# Mutational analysis of a minibinder against a Nannocystis hemerythrin-domain protein

A binding site built from helices that mix nonpolar and charged side chains poses a problem of balance. A partner must cover the exposed hydrocarbon while leaving the neighbouring charges paired or solvated. Such a site is presented by the hemerythrin HHE cation binding domain-containing protein from Nannocystis, of which the sequence here may be a single domain. All structures and binding effects below were computed, not measured.

Target sequence: MIESAQDPTIYQVIRDQHRAIAEQLDALSREQDVARGQQLFAEVRDALERHARAEEAVFYDIFARGDAEGKALAKDAERDHSQVRQQLAELEAMRADDAEWGAKIEALTRSVTEHVEFEEDKLFAAVEELLDDDQARTLAETFEALQSRVEPEAAA

Starting binder sequence: MSSSSSSLSSSEREELKKIFRFLLKEFKEAVEEYEESEDESDEEGEEMLEEFARFLTRMALIIF

Predicted structure:
Amino acid sequence: MIESAQDPTIYQVIRDQHRAIAEQLDALSREQDVARGQQLFAEVRDALERHARAEEAVFYDIFARGDAEGKALAKDAERDHSQVRQQLAELEAMRADDAEWGAKIEALTRSVTEHVEFEEDKLFAAVEELLDDDQARTLAETFEALQSRVEPEAAA
Amino acid sequence: MSSSSSSLSSSEREELKKIFRFLLKEFKEAVEEYEESEDESDEEGEEMLEEFARFLTRMALIIF
Repeated sequence: MIESAQDPTIYQVIRDQHRAIAEQLDALSREQDVARGQQLFAEVRDALERHARAEEAVFYDIFARGDAEGKALAKDAERDHSQVRQQLAELEAMRADDAEWGAKIEALTRSVTEHVEFEEDKLFAAVEELLDDDQARTLAETFEALQSRVEPEAAA
Repeated sequence: MSSSSSSLSSSEREELKKIFRFLLKEFKEAVEEYEESEDESDEEGEEMLEEFARFLTRMALIIF
């Protein structure tokens, strides 16, 4: 019914993906079956990597035209991504029945949650100072295209 | 004729938007071709796509 949302902004796209990732992490944290846990981890790892890649190439690149403060925020965000990638690599090297698995999933979830909060609070506010609505919607298309999430522009 | 401080004239902006949409279409096709590749660790291809996305991002910031 809300037709103005049919052209999402990059903020809406990122928020939706953050919500989906949070649901995946929650499901993973509750999973007790080893094979199912390995499967859910592989899915969230892929989702996080695709999401992080698009953020680095599109969303954080907006700050290339920003001031020193905005560039520092982008660097902080990229540092968070490096932390998450390290945590993902550690989990890839172990099995879901490893004694440390639960603690490392909890640590990953905390890192992602803190990054999401930083991003949706501080980064979004900083980017909104740099973009108008048309730019935000256009960059959403670029963001989704990098992830192979392309809506047909025509009826088919 | 518009000055560079106001970016571009309306006519120039519309032409550049057409070019941007063409490039975005080419980008989507390149990503699809990369994803269909069996070379999952093609680091050069991935970097090329990321640089293409950065270029489109910067172009969009000027045009739109």

The 64-residue binder engaged the site with two helices. On the first, F20, L24, F27, K28 and V31 lay along the target's T138, E141, A145, L146, S148 and V150. The second faced the target's R53, A57, D61, R65, Q135, L139 and T142. Each step mutated the best design so far, termed the template, and was compared with it. Mutated positions always belong to the binder.

## A to Q at position 53, R to K at position 54, T to L at position 57

Owing to these mutations, the predicted complex weakened greatly, and no reliable binding arrangement emerged. All lay on the second helix. A53 had grazed the target's A57, V58, T142 and L146, T57 had rested on target L139, and R54 had formed a salt bridge with target D61. Larger side chains may have crowded the interface, and lysine lacks arginine's broad hydrogen-bonding group, but the effects could not be separated.

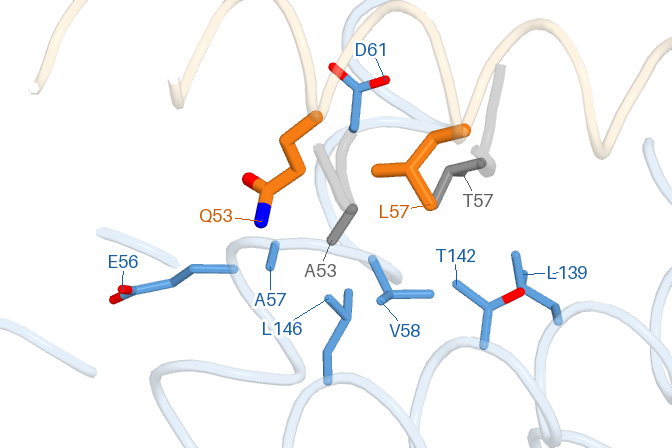
T to L at position 57 and A to Q at position 53 near target A57, V58, L139, T142 and L146, with old side chains gray, new ones orange and target residues blue. Only one of the repeated predictions is pictured each time, with dashes for its possible hydrogen bonds; the text counts only contacts that most of the models share.

## L to R at position 56

Carrying arginine at position 56, the modelled complex appeared far less stable than the template. L56, on the second helix, had lain against target T142, whereas the mutant had no dependable placement. A charge was probably hard to accommodate where leucine had covered the threonine.

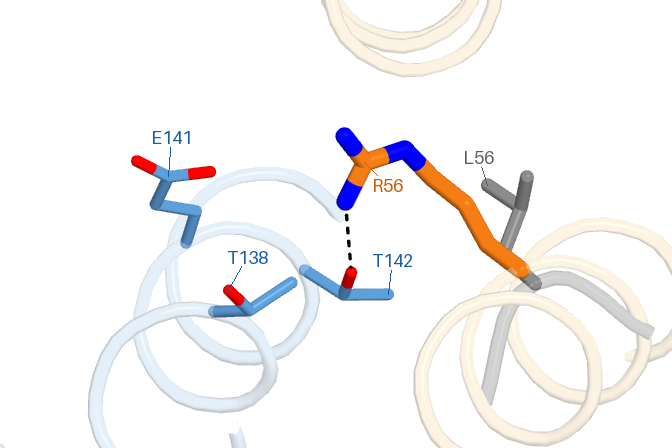
L to R at position 56, beside target T138, E141 and T142.

## E to D at position 50

Upon this mutation, the complex was predicted to form about as readily as before, and the template was retained. E50, on the second helix, had leaned on target R53. The shorter aspartate kept that contact and added a salt bridge, though an ion pair may gain little when water competes for both partners.

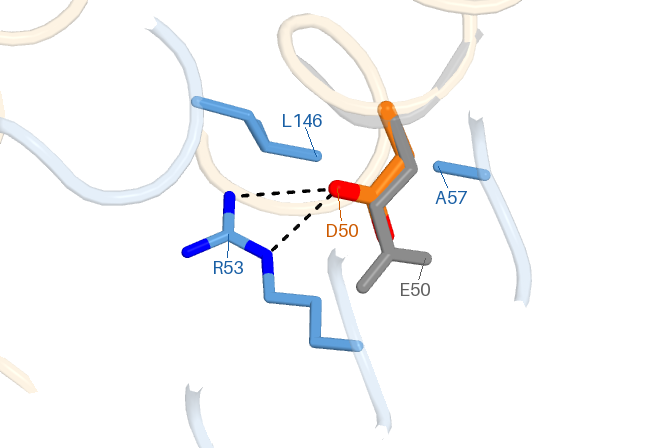
E to D at position 50, with target R53, A57 and L146.

## R to V at position 54

With valine tried at position 54, binding dropped sharply, per the model, leaving no credible docked structure. R54 had hydrogen-bonded to the backbone of target E56, lain across target A57 and paired with target D61. Short, nonpolar valine can make neither polar interaction. This isolated mutation suggested that the arginine was an anchor.

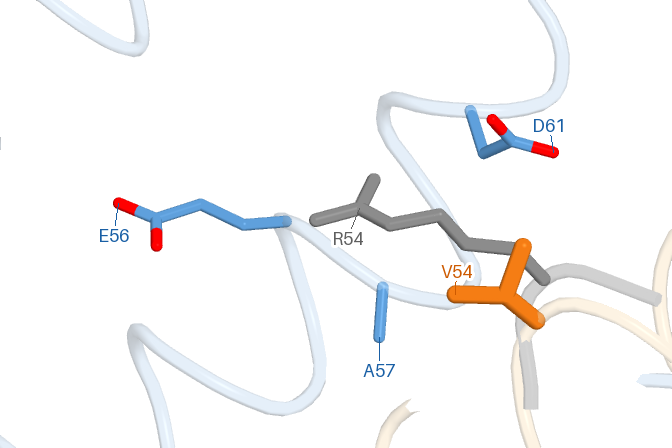
R to V at position 54, with target E56, A57 and D61.

## F to Y at position 64

With tyrosine as the terminal residue, affinity was expected to increase, and the mutant became the template. F64, just beyond the second helix, had rested on target T138. Y64 kept that contact and also reached target Q135. A ring bearing a hydroxyl plausibly suited this polar edge of the site.

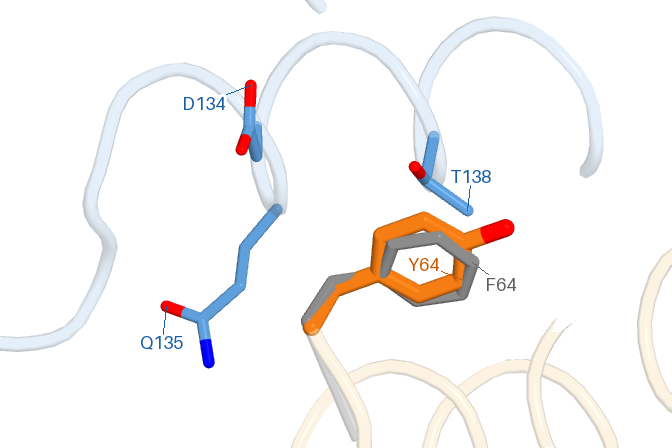
F to Y at position 64, near target D134, Q135 and T138.

## V to I at position 31, E to R at position 50, A to V at position 53

Owing to these mutations, the computed complex became much weaker and lost any well-defined arrangement. V31, on the first helix, had fitted against target L146 and S148, while E50 and A53 made only glancing contacts in this template. Added bulk at positions 31 and 53, or a positive charge near target R53, could have been responsible. Position 53 had also been enlarged in the first step, but never alone.

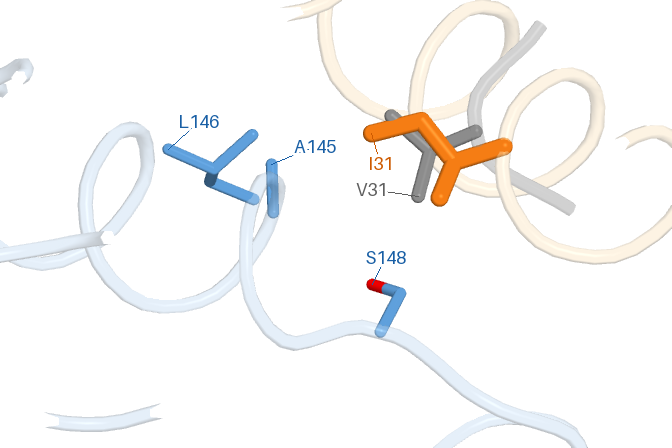
V to I at position 31, with target A145, L146 and S148.

## E to R at position 36

Carrying arginine at position 36, the predicted complex appeared more stable than the template, which it replaced. Neither side chain at this first-helix position touched the target consistently, and binder L61 lost its contact with target R65. The contacts therefore did not explain the gain, although relief of repulsion within this acidic stretch of the binder was a possibility.

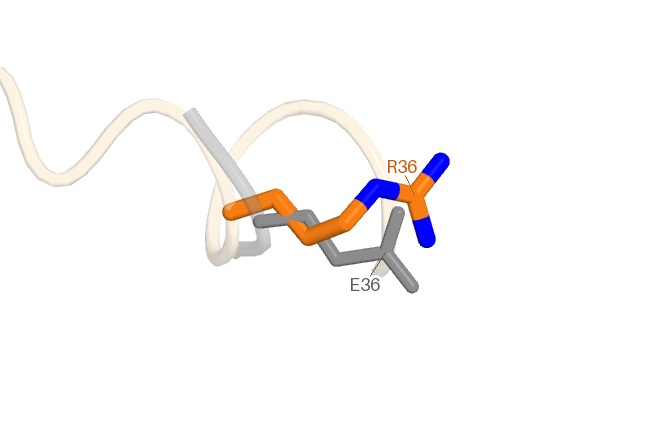
E to R at position 36, with no target residue close enough to be drawn.

## R to E at position 21

Upon this charge reversal, the modelled complex formed far less readily. In the template, R21 reached from the first helix to form a salt bridge with target E141. Glutamate made no lasting contact, presumably because it turned an attraction into a repulsion.

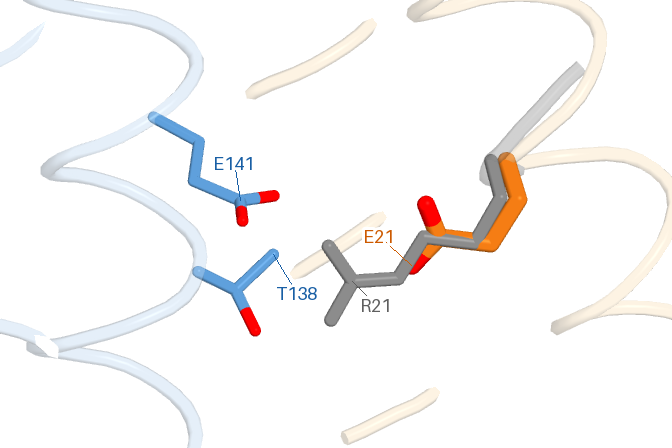
R to E at position 21, with target T138 and E141.

## K to R at position 17

With arginine tried at position 17, binding held steady, per the model, and the template stood. Neither residue at this first-helix position engaged the target, and the charge was conserved, so the interface had little reason to change.

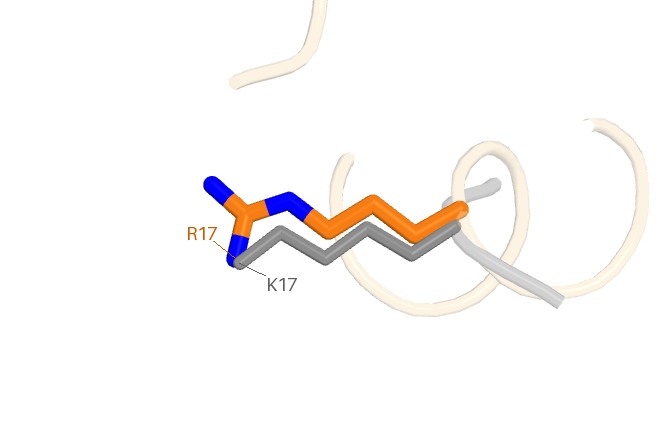
K to R at position 17, with no target residue near enough to show.

## R to D at position 58

With aspartate at position 58, affinity was expected to decrease. R58, on the second helix, had paired with target D61. D58 instead brought a negative charge close to that residue, while forming a salt bridge with target R65, which binder L61 also touched again. These gains apparently fell short of the cost of placing a short acidic side chain here.

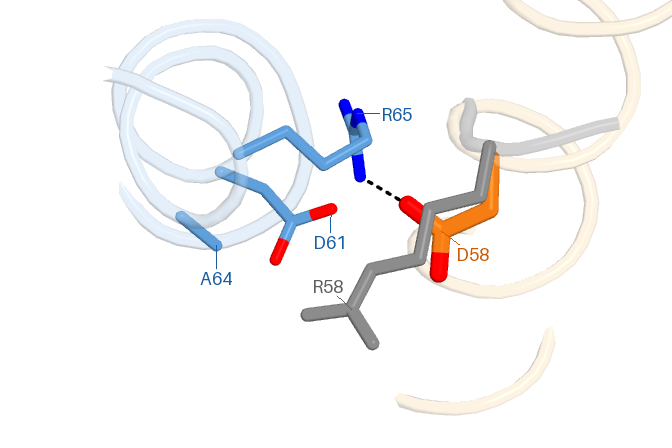
R to D at position 58, with target D61, A64 and R65.

## A to D at position 60

Owing to aspartate at position 60, the predicted complex weakened severely. A60, late in the second helix, had sat lightly against target Q135, T138 and L139. D60 hydrogen-bonded to T138 and pressed on L139. Elsewhere, binder K28 gained a salt bridge with target E141, and binder E46 lost its packing against target R53. Stripping water from a carboxylate beside a leucine probably cost more than the new bonds returned.

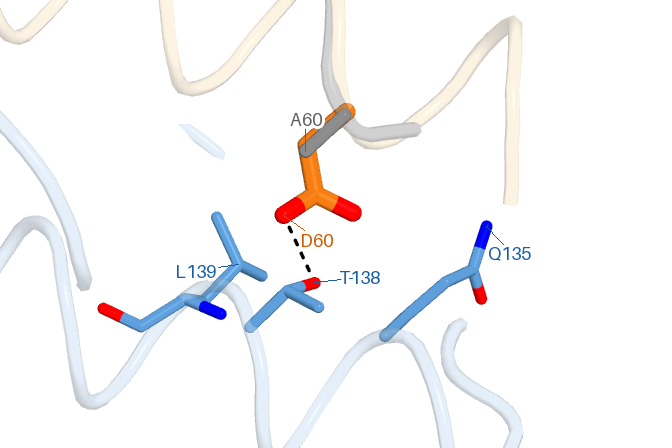
A to D at position 60, with target Q135, T138 and L139.

## L to T at position 24

Carrying threonine at position 24, the computed complex appeared less stable than the template. L24, on the first helix, had lain against target E141, which the shorter threonine no longer reached consistently. Binder R21 also lost its salt bridge to E141, although binder L61 regained contact with target R65. The leucine may thus have both covered the glutamate's hydrocarbon stem and supported the neighbouring ion pair.

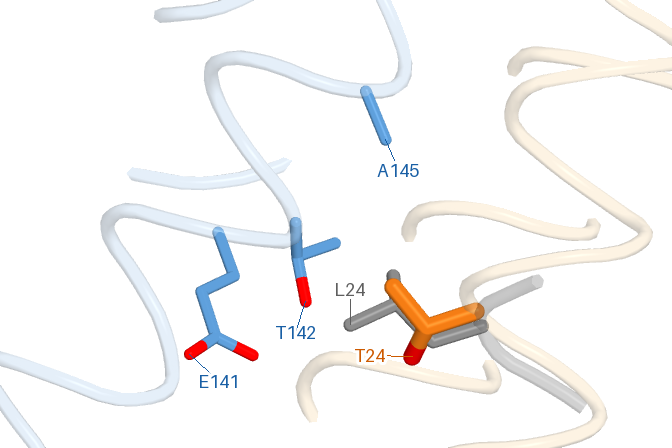
L to T at position 24, with target E141, T142 and A145.

## L to D at position 56

Upon this mutation, the complex was predicted to form much less readily. The leucine's contact with target T142 gave way to a model with no trustworthy binding mode. Since arginine had fared similarly, the position appeared to need a nonpolar side chain and to reject charge of either sign.

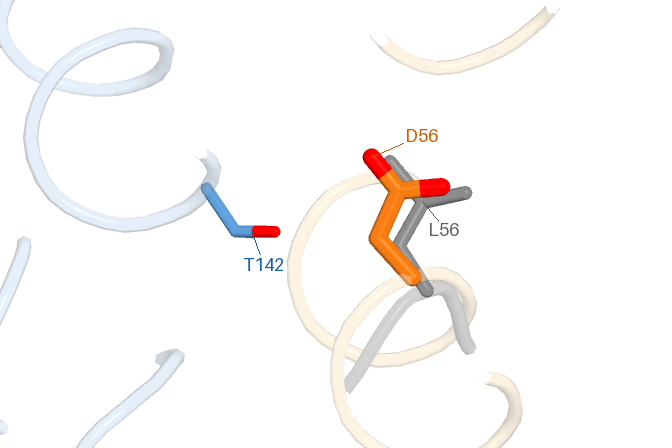
L to D at position 56, beside target T142.

## K to R at position 28, R to E at position 58, I to A at position 62

With these mutations tried together, binding rose, per the model, and all three entered the template. R28 lay against target A145 as the lysine had, and neither residue at position 62, late in the second helix, held a target contact. E58 gave up the salt bridge with target D61 and placed a like charge near it.

The contacts did not account for the gain, and no mutation could be credited alone. The bridge from position 58 was evidently dispensable in this combination. Glutamate may have been tolerated better than aspartate because it is longer and more favorable in helices, or the other mutations may have offset a penalty.

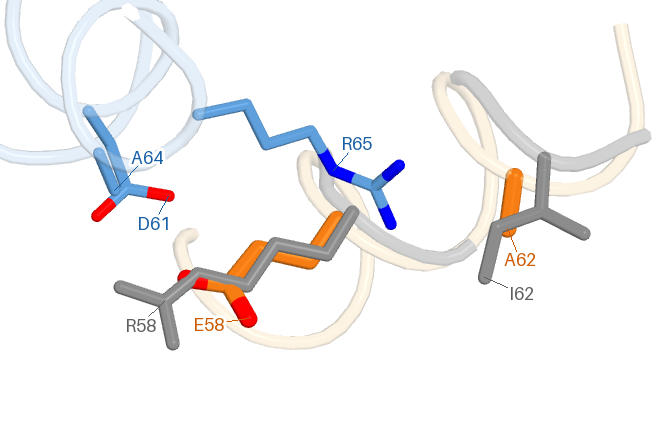
R to E at position 58 and I to A at position 62, with target D61, A64 and R65.

## K to R at position 17, E to M at position 46, L to F at position 49

With these mutations, affinity was expected to stay put, and none was kept. Position 17 again made no stable contact. On the second helix, M46 lost the glutamate's salt bridge with target R53, and F49 only brushed target L146, as leucine had. Binder E43 took over the pairing with R53, and binder E50 settled against target A57 and L146, which may have compensated.

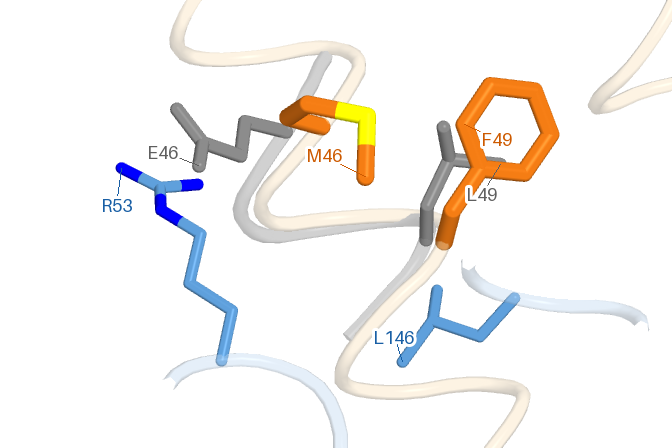
E to M at position 46 and L to F at position 49, with target R53 and L146.

## S to A at position 6, E to A at position 14, I to V at position 63

With these substitutions, the predicted complex stayed about as stable, so the template was unchanged. The positions lay in the N-terminal tail, first helix and second helix, respectively, and none contacted the target persistently before or after. Binder R28 gained a salt bridge with target E141 and binder E35 touched target S148, without evident benefit.

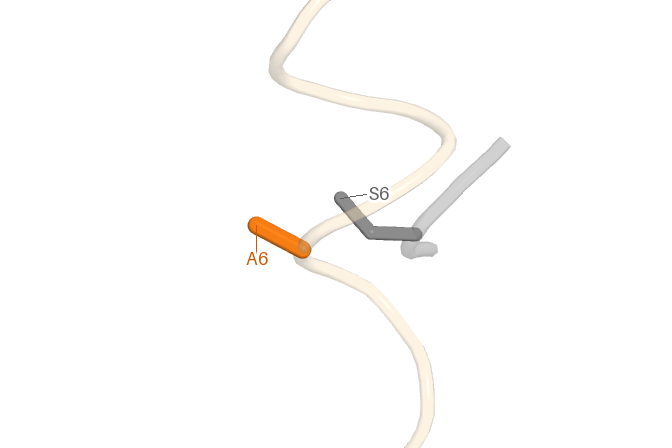
S to A at position 6, with no target residue within drawing range.

## R to T at position 28, V to G at position 31, E to V at position 50

Carrying these mutations, the modelled complex appeared far less stable than the template. T28 only skimmed target A145, G31 lost the valine's fit against target L146 and S148, and V50 left target R53. Binder R54 also lost its packing against target D61, while binder L49 and A53 gained contacts with target R149 and L146, respectively. Reduced coverage by the first helix and glycine's tendency to destabilize helices were plausible causes, though neither was isolated.

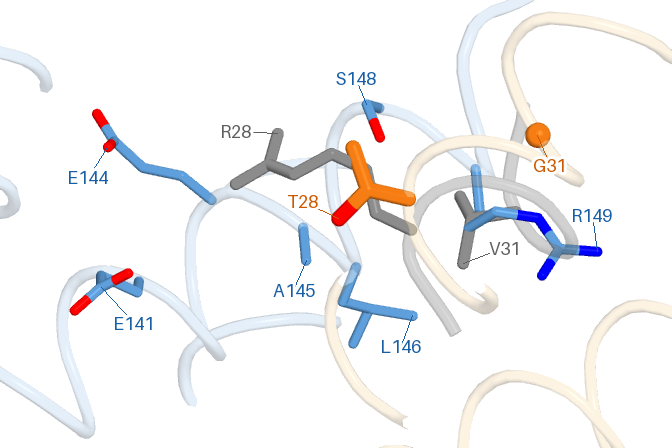
R to T at position 28 and V to G at position 31, with target A145, L146, S148 and R149.

## S to P at position 10

Upon this mutation, the complex was predicted to form as readily as the template, and serine was retained. Neither residue engaged the target. Position 10 lay near the start of the first helix, where proline is often tolerated.

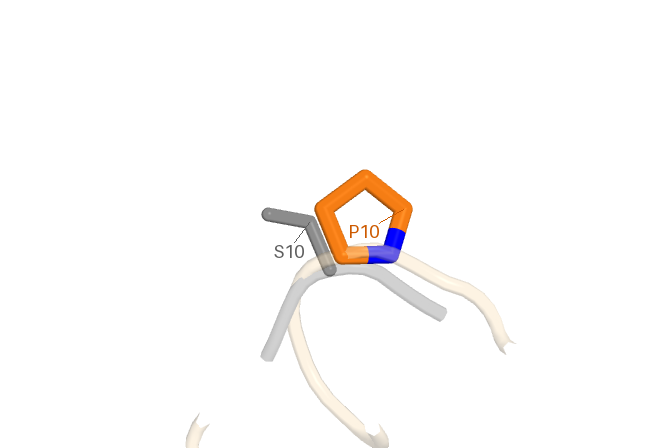
S to P at position 10, with no target residue close enough to appear.

## The final design

The best design overall carried K to R at position 28, E to R at position 36, R to E at position 58, I to A at position 62 and F to Y at position 64. It was predicted to bind far better than the starting design, with a confidently modelled interface.

Final binder sequence: MSSSSSSLSSSEREELKKIFRFLLKEFREAVEEYERSEDESDEEGEEMLEEFARFLTEMALAIY

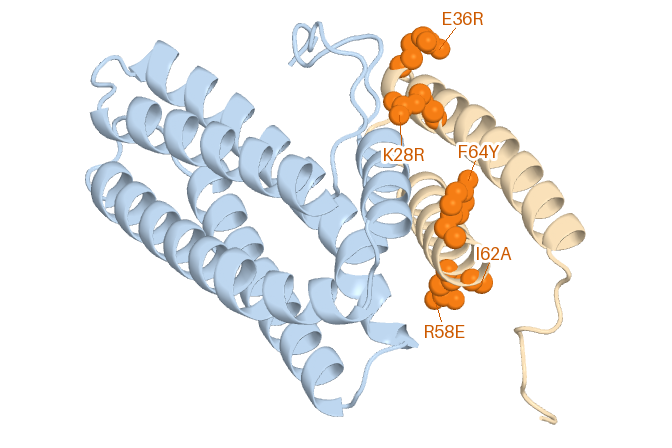
The whole final complex, with the target pale blue, the binder pale orange and side chains that differ from the start as orange spheres.

## What the target asks of a binder

The predictions favored a largely nonpolar face, with binder F20, L24, F27 and V31 along the target helix from T138 to L146 and the adjoining S148. L24 was preferred to a shorter polar residue, whereas F20 and F27 were never varied. On the second helix, the models favored leucine at position 56 and alanine at position 60, with T57 meeting target V58 and L139. Tyrosine was preferred to phenylalanine at position 64, beside target T138.

Among charged residues, the predictions most clearly favored arginine at position 54, facing target E56 and D61, and at position 21, near target E141, although the latter salt bridge was not evident in the final model. An acidic residue faced target R53 in the final design, but its exact position seemed flexible. Arginine at position 36 helped without touching the target.

The changes to avoid, by these predictions, were charge at position 56, aspartate at positions 58 and 60, and replacement of the arginines at positions 21 and 54. Enlarging position 53 or altering position 31 also warranted caution, though both were tested only in combination. An added salt bridge or hydrogen bond did not by itself signal stronger predicted binding.